The surface of inosine-5'-monophosphate dehydrogenase covered by this antibody Fv ran from an arginine-bearing loop, along a largely hydrophobic strand and an acidic turn, to the polar face of a helix.

Target sequence: MARRIADVMTRRVVYLPADTPLDEAAQAMRDQGIGDVVVTQGPAVSGIVTDRDIVVRAVAEGLAPAKTTLGAIATRELIMIEESATVEEAVQAMRSRAVRRLVVCDAERNAVGLLSLSDIALLPLPSAA

Starting design: VH: QVQLVQSGAEVKKPGSSVKVSCKASGGTFRYYIFNWVRQAPGQGLEWMGGIIPYDGTANYAQKFQGRVTITADKSTSTAYMELSSLRSEDTAVYYCARSFLFLNDFSSLLNVWGQGTTVTVSS VL: QSVLTQPPSASGTPGQRVTISCSGSSSNIGRSLVNWYQQLPGTAPKLLIYDDNERPSGVPDRFSGSKSGTSASLAISGLQSEDEADYYCAAWDSSLSALVFGGGIKLTVL

Backbone model:
Amino acid sequence: MARRIADVMTRRVVYLPADTPLDEAAQAMRDQGIGDVVVTQGPAVSGIVTDRDIVVRAVAEGLAPAKTTLGAIATRELIMIEESATVEEAVQAMRSRAVRRLVVCDAERNAVGLLSLSDIALLPLPSAA
Amino acid sequence: QVQLVQSGAEVKKPGSSVKVSCKASGGTFRYYIFNWVRQAPGQGLEWMGGIIPYDGTANYAQKFQGRVTITADKSTSTAYMELSSLRSEDTAVYYCARSFLFLNDFSSLLNVWGQGTTVTVSS
Amino acid sequence: QSVLTQPPSASGTPGQRVTISCSGSSSNIGRSLVNWYQQLPGTAPKLLIYDDNERPSGVPDRFSGSKSGTSASLAISGLQSEDEADYYCAAWDSSLSALVFGGGIKLTVL
Repeated sequence: MARRIADVMTRRVVYLPADTPLDEAAQAMRDQGIGDVVVTQGPAVSGIVTDRDIVVRAVAEGLAPAKTTLGAIATRELIMIEESATVEEAVQAMRSRAVRRLVVCDAERNAVGLLSLSDIALLPLPSAA
Repeated sequence: QVQLVQSGAEVKKPGSSVKVSCKASGGTFRYYIFNWVRQAPGQGLEWMGGIIPYDGTANYAQKFQGRVTITADKSTSTAYMELSSLRSEDTAVYYCARSFLFLNDFSSLLNVWGQGTTVTVSS
Repeated sequence: QSVLTQPPSASGTPGQRVTISCSGSSSNIGRSLVNWYQQLPGTAPKLLIYDDNERPSGVPDRFSGSKSGTSASLAISGLQSEDEADYYCAAWDSSLSALVFGGGIKLTVL
């Protein structure tokens, strides 16, 4: 039974620069079979964009994907958690901060993974305490 | 299906340079790392370096620093490796290989390989 | 020589299980995901195992990978004559800022 988020997180974290046009970002999502990307400015993580965000924040607003960037629609409030944390701690962080995803960091604060509610939903239910 | 097609075999004299091309088809070019790996006759695989075509960022193995230049042309979906000051020990098959962009794992997963380009350096 | 250490050769008979080792350090296998490549004679290398233990589509399930500490292993069960090839482990090395390969192991099927 997995108790640490490092054991259940998504380690294949695709990144794209903040100035990437949304149509190119969508192509990358399609080509890599992924529904979200981490957004960077230089070496730093600056946000997250999902395929739903492209639909809701750009397409639904009539924005042209080729003229709109990842940076323009990114969720910039990033909630971080250390890879050594437990799944229980991650659930509490998601609840208390009202987020569905956490950026997982190593001890040097480098982003090493993503943890979503989907990753947690695949775990066996814990026994009643 | 992504394919990497490399330029043809070359015979070179010591002291000259060689430039090998690697044309990608069937996928997005700029959001990958294109790596160069060589293999001397009867020897193992040796990473030379790689490039991210999106911004032109290139990394080189220390052994080849100063002799290798890796470039990319987004308009033709082609990566290039140029090795200068050739010596007989540079005789090898030169492969290009593609990797996805991942945090903290920039070049390690080579999931698509070119057919290889034989470079022979002889007097 | 090679940053990652592999024995130069191994052998087995058809139907056997063979394990191929790869030794590294805390700067490579100990921190990074390990990938394995198969190279059939006269061909380009092919990705065989990625991320320590994952199989790409089209690779038979008789190939498996594992990692413990700074060492990685490739296991081949039900050995077949077409498995005769060179096998390379690979990992990113953080101290060298480079992709490093093992020296390769020639597997002979007897």

All structures and binding changes were computational predictions, and none was measured experimentally. Residues were numbered sequentially along each chain. Each candidate was built on and compared with the parent, the best design up to that point.

Heavy-chain L103D replaced a CDR-H3 leucine that lay against target Val13, Tyr15 and Ala111 and shared a backbone hydrogen bond with Val13. The calculation disfavored this candidate. It could not be placed reliably on the target, probably because burying a carboxylate among nonpolar groups was costly.

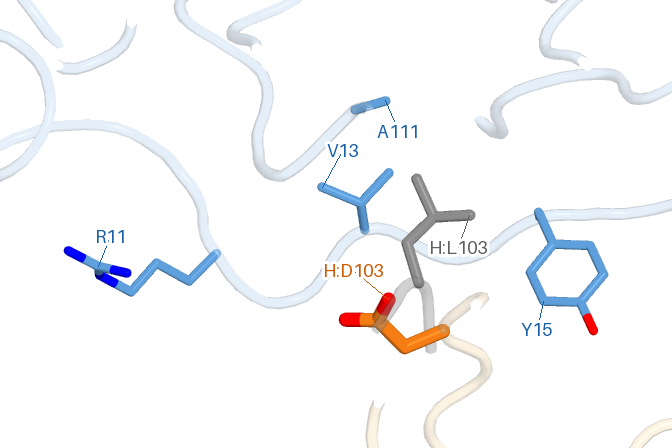
Heavy-chain L103D is overlaid on the parent's pose near target Val13, Tyr15 and Ala111, with the old side chain gray, the new one orange and target residues blue. Throughout, dashed lines are the polar contacts of just the one model drawn; the text counts only contacts that most of the models share.

Heavy-chain D105Q neutralized a CDR-H3 aspartate that only grazed target Arg12. The replacement was disfavored, and its binding mode was uncertain. The aspartate may have attracted the arginine from a distance or helped to shape the loop.

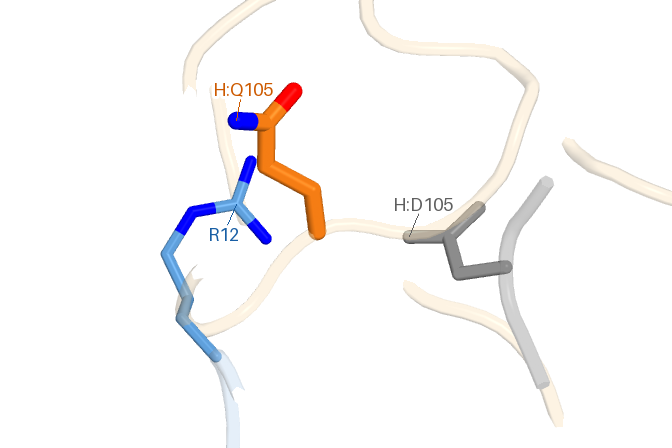
Heavy-chain D105Q is overlaid on the parent's pose beside target Arg12.

Heavy-chain Y32W/N104P altered two peripheral residues, a CDR-H1 tyrosine near target Asp31 and a CDR-H3 asparagine that brushed target Asn110, Ala111 and Val112. The calculation favored the parent and gave no dependable arrangement for the candidate. Proline could have distorted the backbone, or tryptophan could have crowded its neighbors.

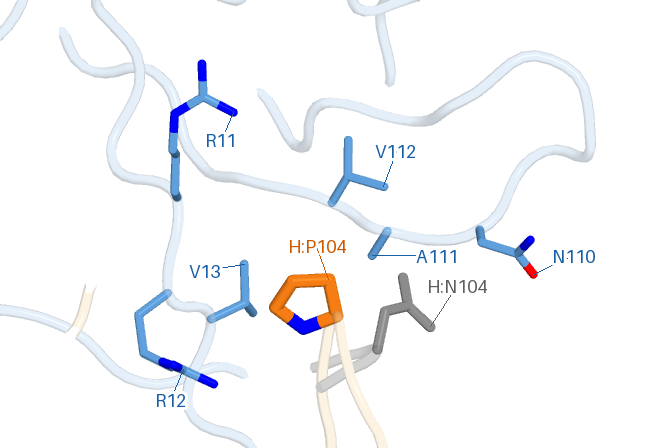
Heavy-chain N104P is shown with target Asn110, Ala111 and Val112.

In heavy-chain F102L/L109E, both in CDR-H3, the original phenylalanine contacted target Arg12 and Val14, and the original leucine rested against Arg12. This candidate was favored and became the parent. Heavy-chain Leu102 kept the Val14 contact, while Glu109 stayed against the arginine and added a salt bridge. Charge pairing was a plausible source of the gain, although the two replacements were not separated.

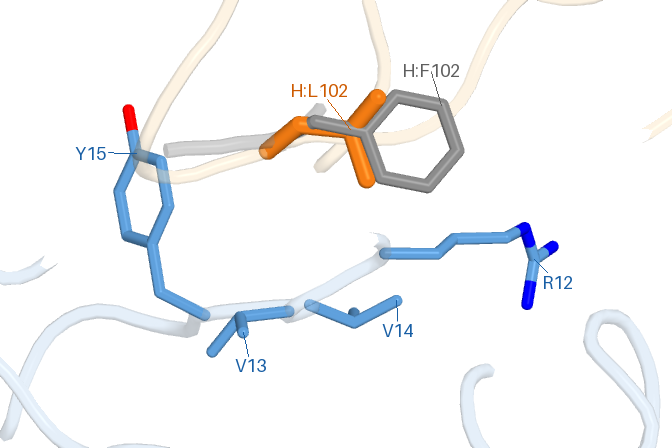
Heavy-chain F102L is shown beside target Arg12 to Tyr15.

Heavy-chain Y54F was combined with light-chain R31F. The CDR-H2 tyrosine lay against target Pro17 and Asp19 and hydrogen-bonded to the latter, whereas the CDR-L1 arginine just reached target Arg11. The pair was strongly disfavored, with no reliable model of the complex. Loss of the tyrosine hydroxyl, the arginine's charge or both could have been responsible.

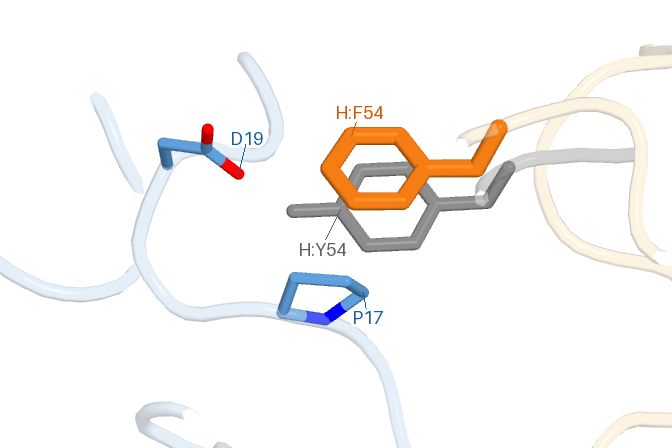
Heavy-chain Y54F is shown with target Pro17 and Asp19.

Heavy-chain S107G removed a CDR-H3 side chain that had no persistent contact with the target. The calculation strongly favored it, and it was carried forward. The glycine made no steady contact either, so contacts did not explain the result. Glycine tolerates backbone angles that strain other residues and may have eased the loop into its bound shape.

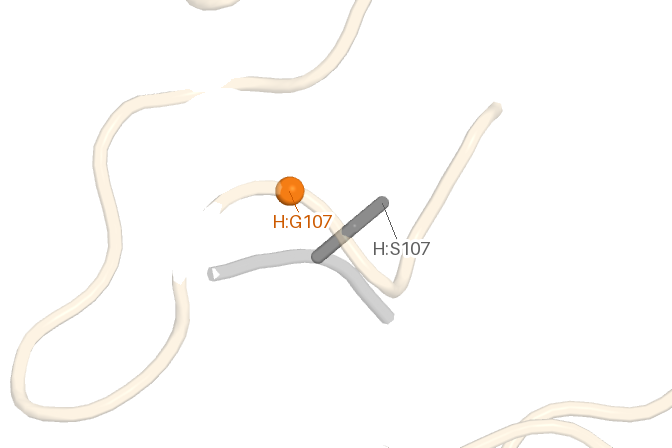
Heavy-chain S107G is shown with no target residue near enough to draw.

Heavy-chain Y31K/I52N replaced a CDR-H1 tyrosine spanning target Pro17, Thr20, Pro21 and Glu24, and a CDR-H2 isoleucine at the edge of target Tyr15. This candidate was strongly disfavored and could not be positioned with confidence. Any attraction between lysine and target Glu24 apparently failed to offset the loss of aromatic and aliphatic surface.

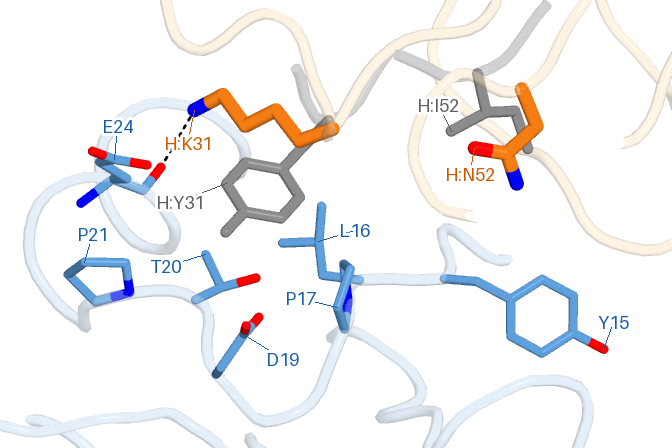
Heavy-chain Y31K/I52N is shown with target Tyr15, Pro17, Thr20, Pro21 and Glu24.

Heavy-chain Y31L/I52F exchanged the same two residues for hydrophobic ones. The parent was favored over it. Heavy-chain Leu31 contacted target Leu16, Pro17 and Thr20, and heavy-chain Phe52 reached Pro17. Heavy-chain Arg30 gained a salt bridge to target Glu24, but heavy-chain Phe100 lost contact with target Asp31. The leucine's failure to cover target Pro21 and Glu24 may have contributed to the decline.

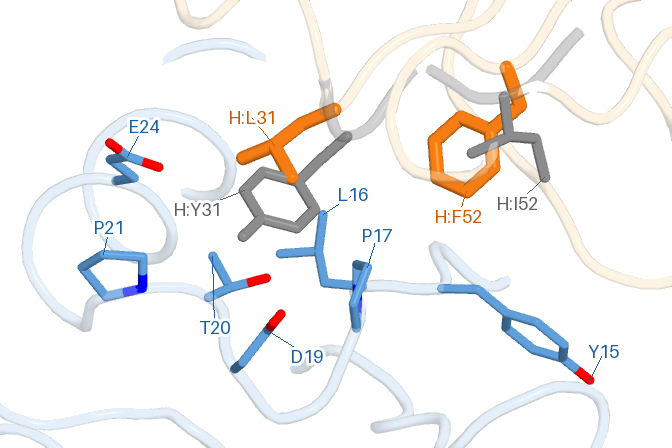
Heavy-chain Y31L/I52F is shown with target Leu16, Pro17, Thr20 and Glu24.

Heavy-chain F100P/E109D changed a CDR-H3 phenylalanine lying on target Asp31 and Gln32 and shortened the glutamate paired with target Arg12. The calculation was essentially indifferent, so the parent was retained. The proline only skimmed target Arg12 and Gln32, but the aspartate kept the salt bridge, and light-chain Asp51 formed another with Arg12. These charge pairs may have compensated for the missing ring.

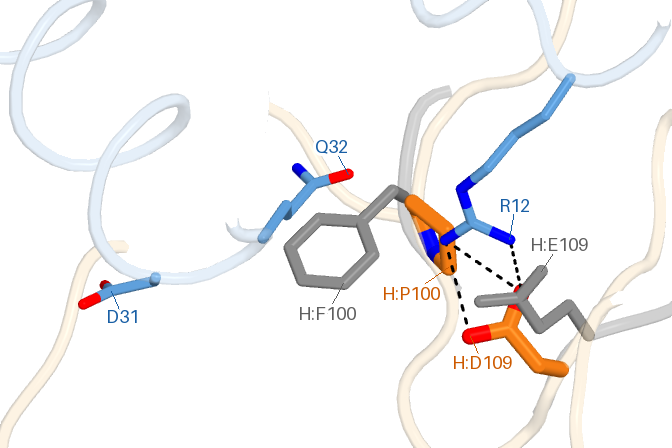
Heavy-chain F100P/E109D is shown with target Arg12, Asp31 and Gln32.

Heavy-chain F100S/N104W replaced that phenylalanine together with the asparagine, which in this parent rested on target Val112. The combination was strongly disfavored. The serine hydrogen-bonded to target Arg12 and Gln32, and the tryptophan covered target Val13 and Ala111 to Gly113, bonding to the Ala111 backbone. These gains did not explain the outcome, though lost packing elsewhere, including heavy-chain Tyr31 on target Pro21, suggested a shifted fit.

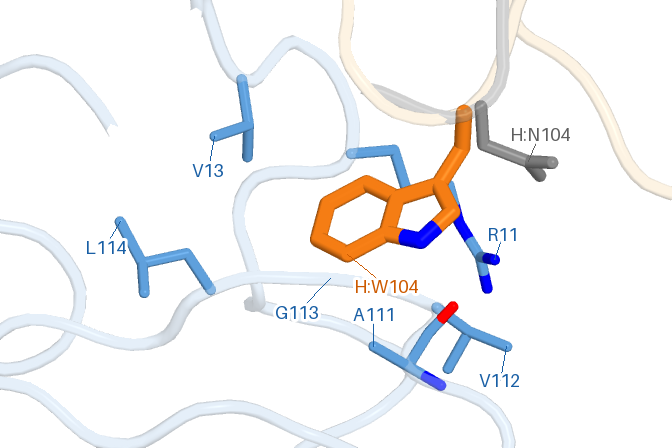
Heavy-chain N104W is shown with target Val13, Ala111, Val112 and Gly113.

Heavy-chain F100L/L102G reduced two CDR-H3 side chains, one contacting target Asp31 and Gln32 and the other target Arg12 and Val14. The calculation strongly disfavored the candidate and left its placement unresolved. Because the phenylalanine had once been removed without net penalty, the glycine seemed the likelier cause, although it was not tested alone.

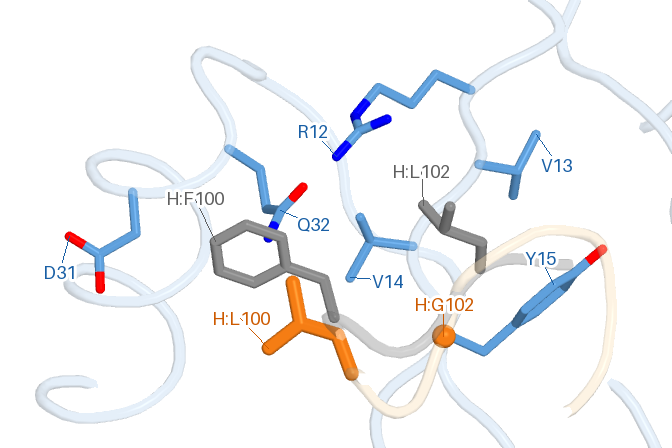
Heavy-chain F100L/L102G is shown with target Arg12, Val14, Asp31 and Gln32.

Heavy-chain Y31D/Y54H replaced both tyrosines covering the target between Pro17 and Glu24. It was disfavored. The histidine preserved the contact with target Pro17 and the hydrogen bond to Asp19. The new aspartate touched target Leu16 and hydrogen-bonded to Thr20, but sat close to Glu24, where repulsion probably compounded the loss of the ring.

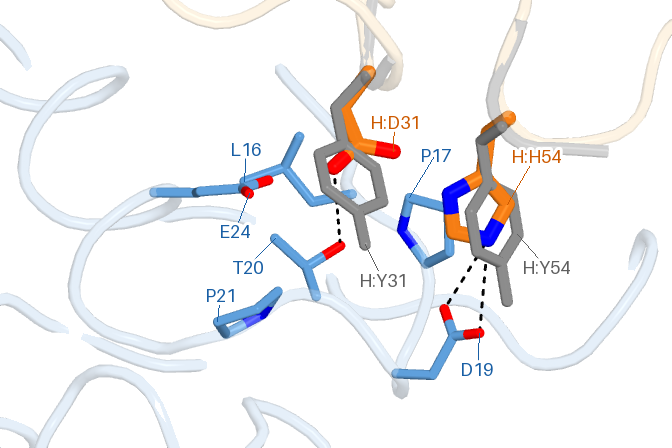
Heavy-chain Y31D/Y54H is shown with target Pro17, Asp19, Thr20 and Glu24.

Heavy-chain T28S accompanied light-chain L33I. The CDR-H1 threonine lay against target Glu24, and the CDR-L1 leucine against target Arg11 and Arg12. Favored by the calculation, this candidate became the parent. The serine hydrogen-bonded to Glu24, and the isoleucine kept contact with both arginines. Either the new bond or a closer fit of the isoleucine could have helped.

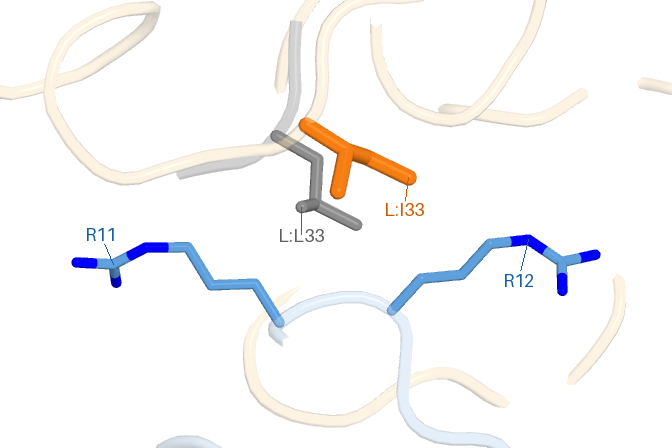
Light-chain L33I is shown with target Arg11 and Arg12.

Heavy-chain F34Y/L102I changed a CDR-H1 phenylalanine with no lasting target contact and the leucine on target Arg12 and Val14. The candidate was neither favored nor disfavored, and the parent stayed. The tyrosine remained off the interface, the isoleucine contacted only Arg12, and light-chain Arg31 lost its bonds to target Arg11 and Glu83. Those interactions appeared dispensable in this setting.

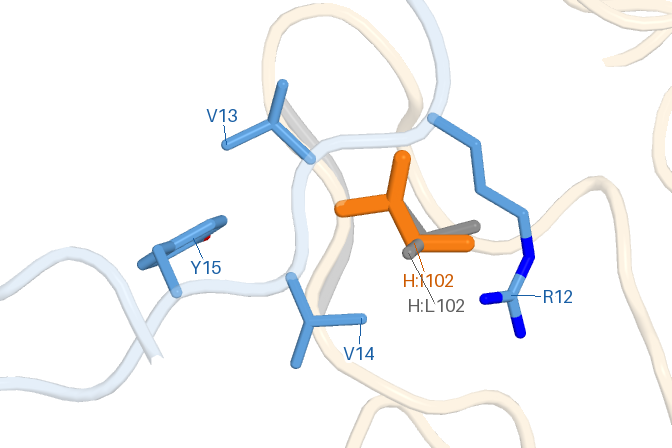
Heavy-chain L102I is shown beside target Arg12 to Tyr15.

Heavy-chain E109N substituted a neutral amide for the glutamate bridged to target Arg12. The calculation strongly disfavored it. The asparagine made only glancing contact with target Arg12 and Gln32, heavy-chain Leu103 lost target Ala111, and light-chain Arg31 again lost its bonds. Light-chain Asp51 paired with Arg12 without rescuing the candidate, suggesting that the charge was needed at heavy-chain position 109 itself.

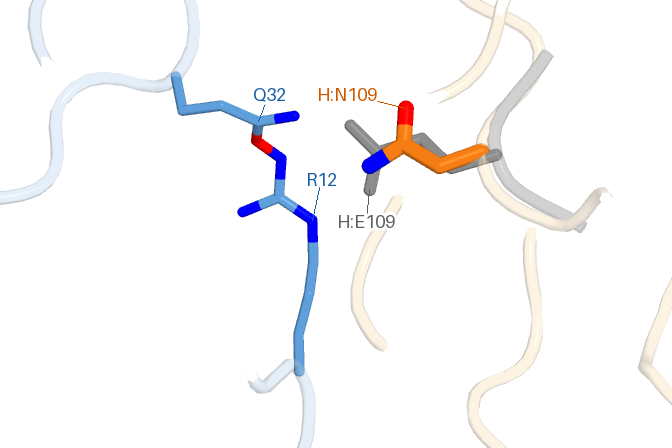
Heavy-chain E109N is shown with target Arg12 and Gln32.

Heavy-chain E109D with light-chain I33L shortened the same glutamate and returned the residue on target Arg11 and Arg12 to leucine. The pair was disfavored. Both new residues kept the local contacts, but heavy-chain Leu103 lost target Ala111 and light-chain Arg31 lost its salt bridge to target Glu83. As the aspartate had been tolerated in another combination, the light-chain reversion may have contributed.

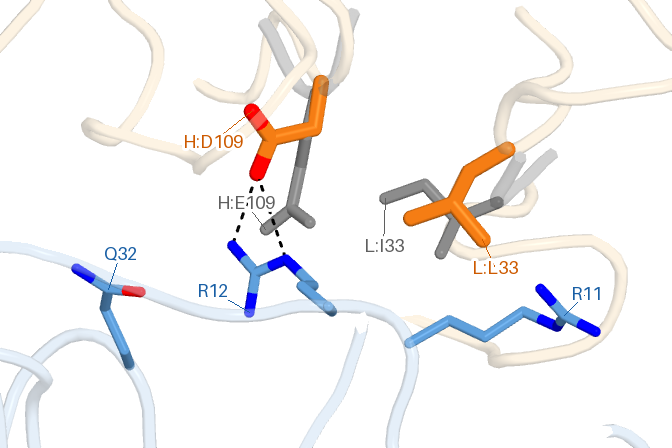
Light-chain I33L and heavy-chain E109D are shown with target Arg11, Arg12 and Gln32.

The best design overall carried heavy-chain T28S/F102L/S107G/L109E and light-chain L33I. It was strongly favored over the starting design, and its interface was predicted with confidence.

Final design: VH: QVQLVQSGAEVKKPGSSVKVSCKASGGSFRYYIFNWVRQAPGQGLEWMGGIIPYDGTANYAQKFQGRVTITADKSTSTAYMELSSLRSEDTAVYYCARSFLLLNDFGSELNVWGQGTTVTVSS VL: QSVLTQPPSASGTPGQRVTISCSGSSSNIGRSIVNWYQQLPGTAPKLLIYDDNERPSGVPDRFSGSKSGTSASLAISGLQSEDEADYYCAAWDSSLSALVFGGGIKLTVL

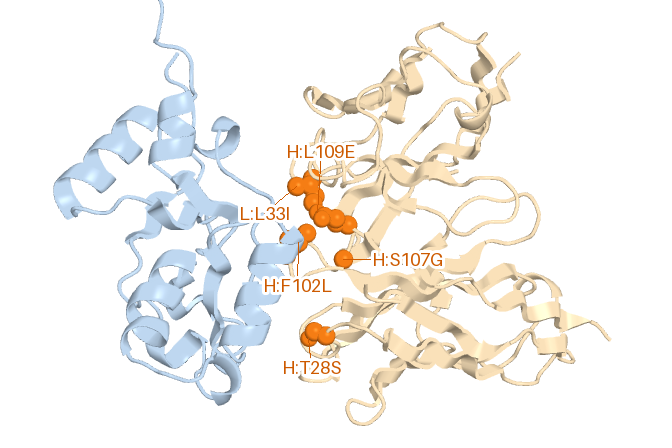
The final complex is shown with the target pale blue, the binder pale orange and side chains differing from the start as orange spheres.

The predictions favored a binder that laid a hydrophobic CDR-H3 along the target strand, with heavy-chain Leu101 and Leu103 bonded through their backbones to target Tyr15 and Val13, and leucine or isoleucine between them. They also favored glycine at heavy-chain position 107 and an acid at 109, glutamate in the best design, to pair with target Arg12. On one flank, heavy-chain Tyr31 and Tyr54 covered the target from Pro17 to Glu24, and heavy-chain Ser28 offered Glu24 a hydroxyl. On the other, light-chain Ile33 lay against target Arg11 and Arg12.

The calculation argued most directly against aspartate at heavy-chain position 103 and neutral amides at 105 or 109. On the less specific evidence of paired replacements, it also discouraged replacing heavy-chain Tyr31 or Tyr54, and introducing glycine at heavy-chain position 102 or proline or tryptophan at 104.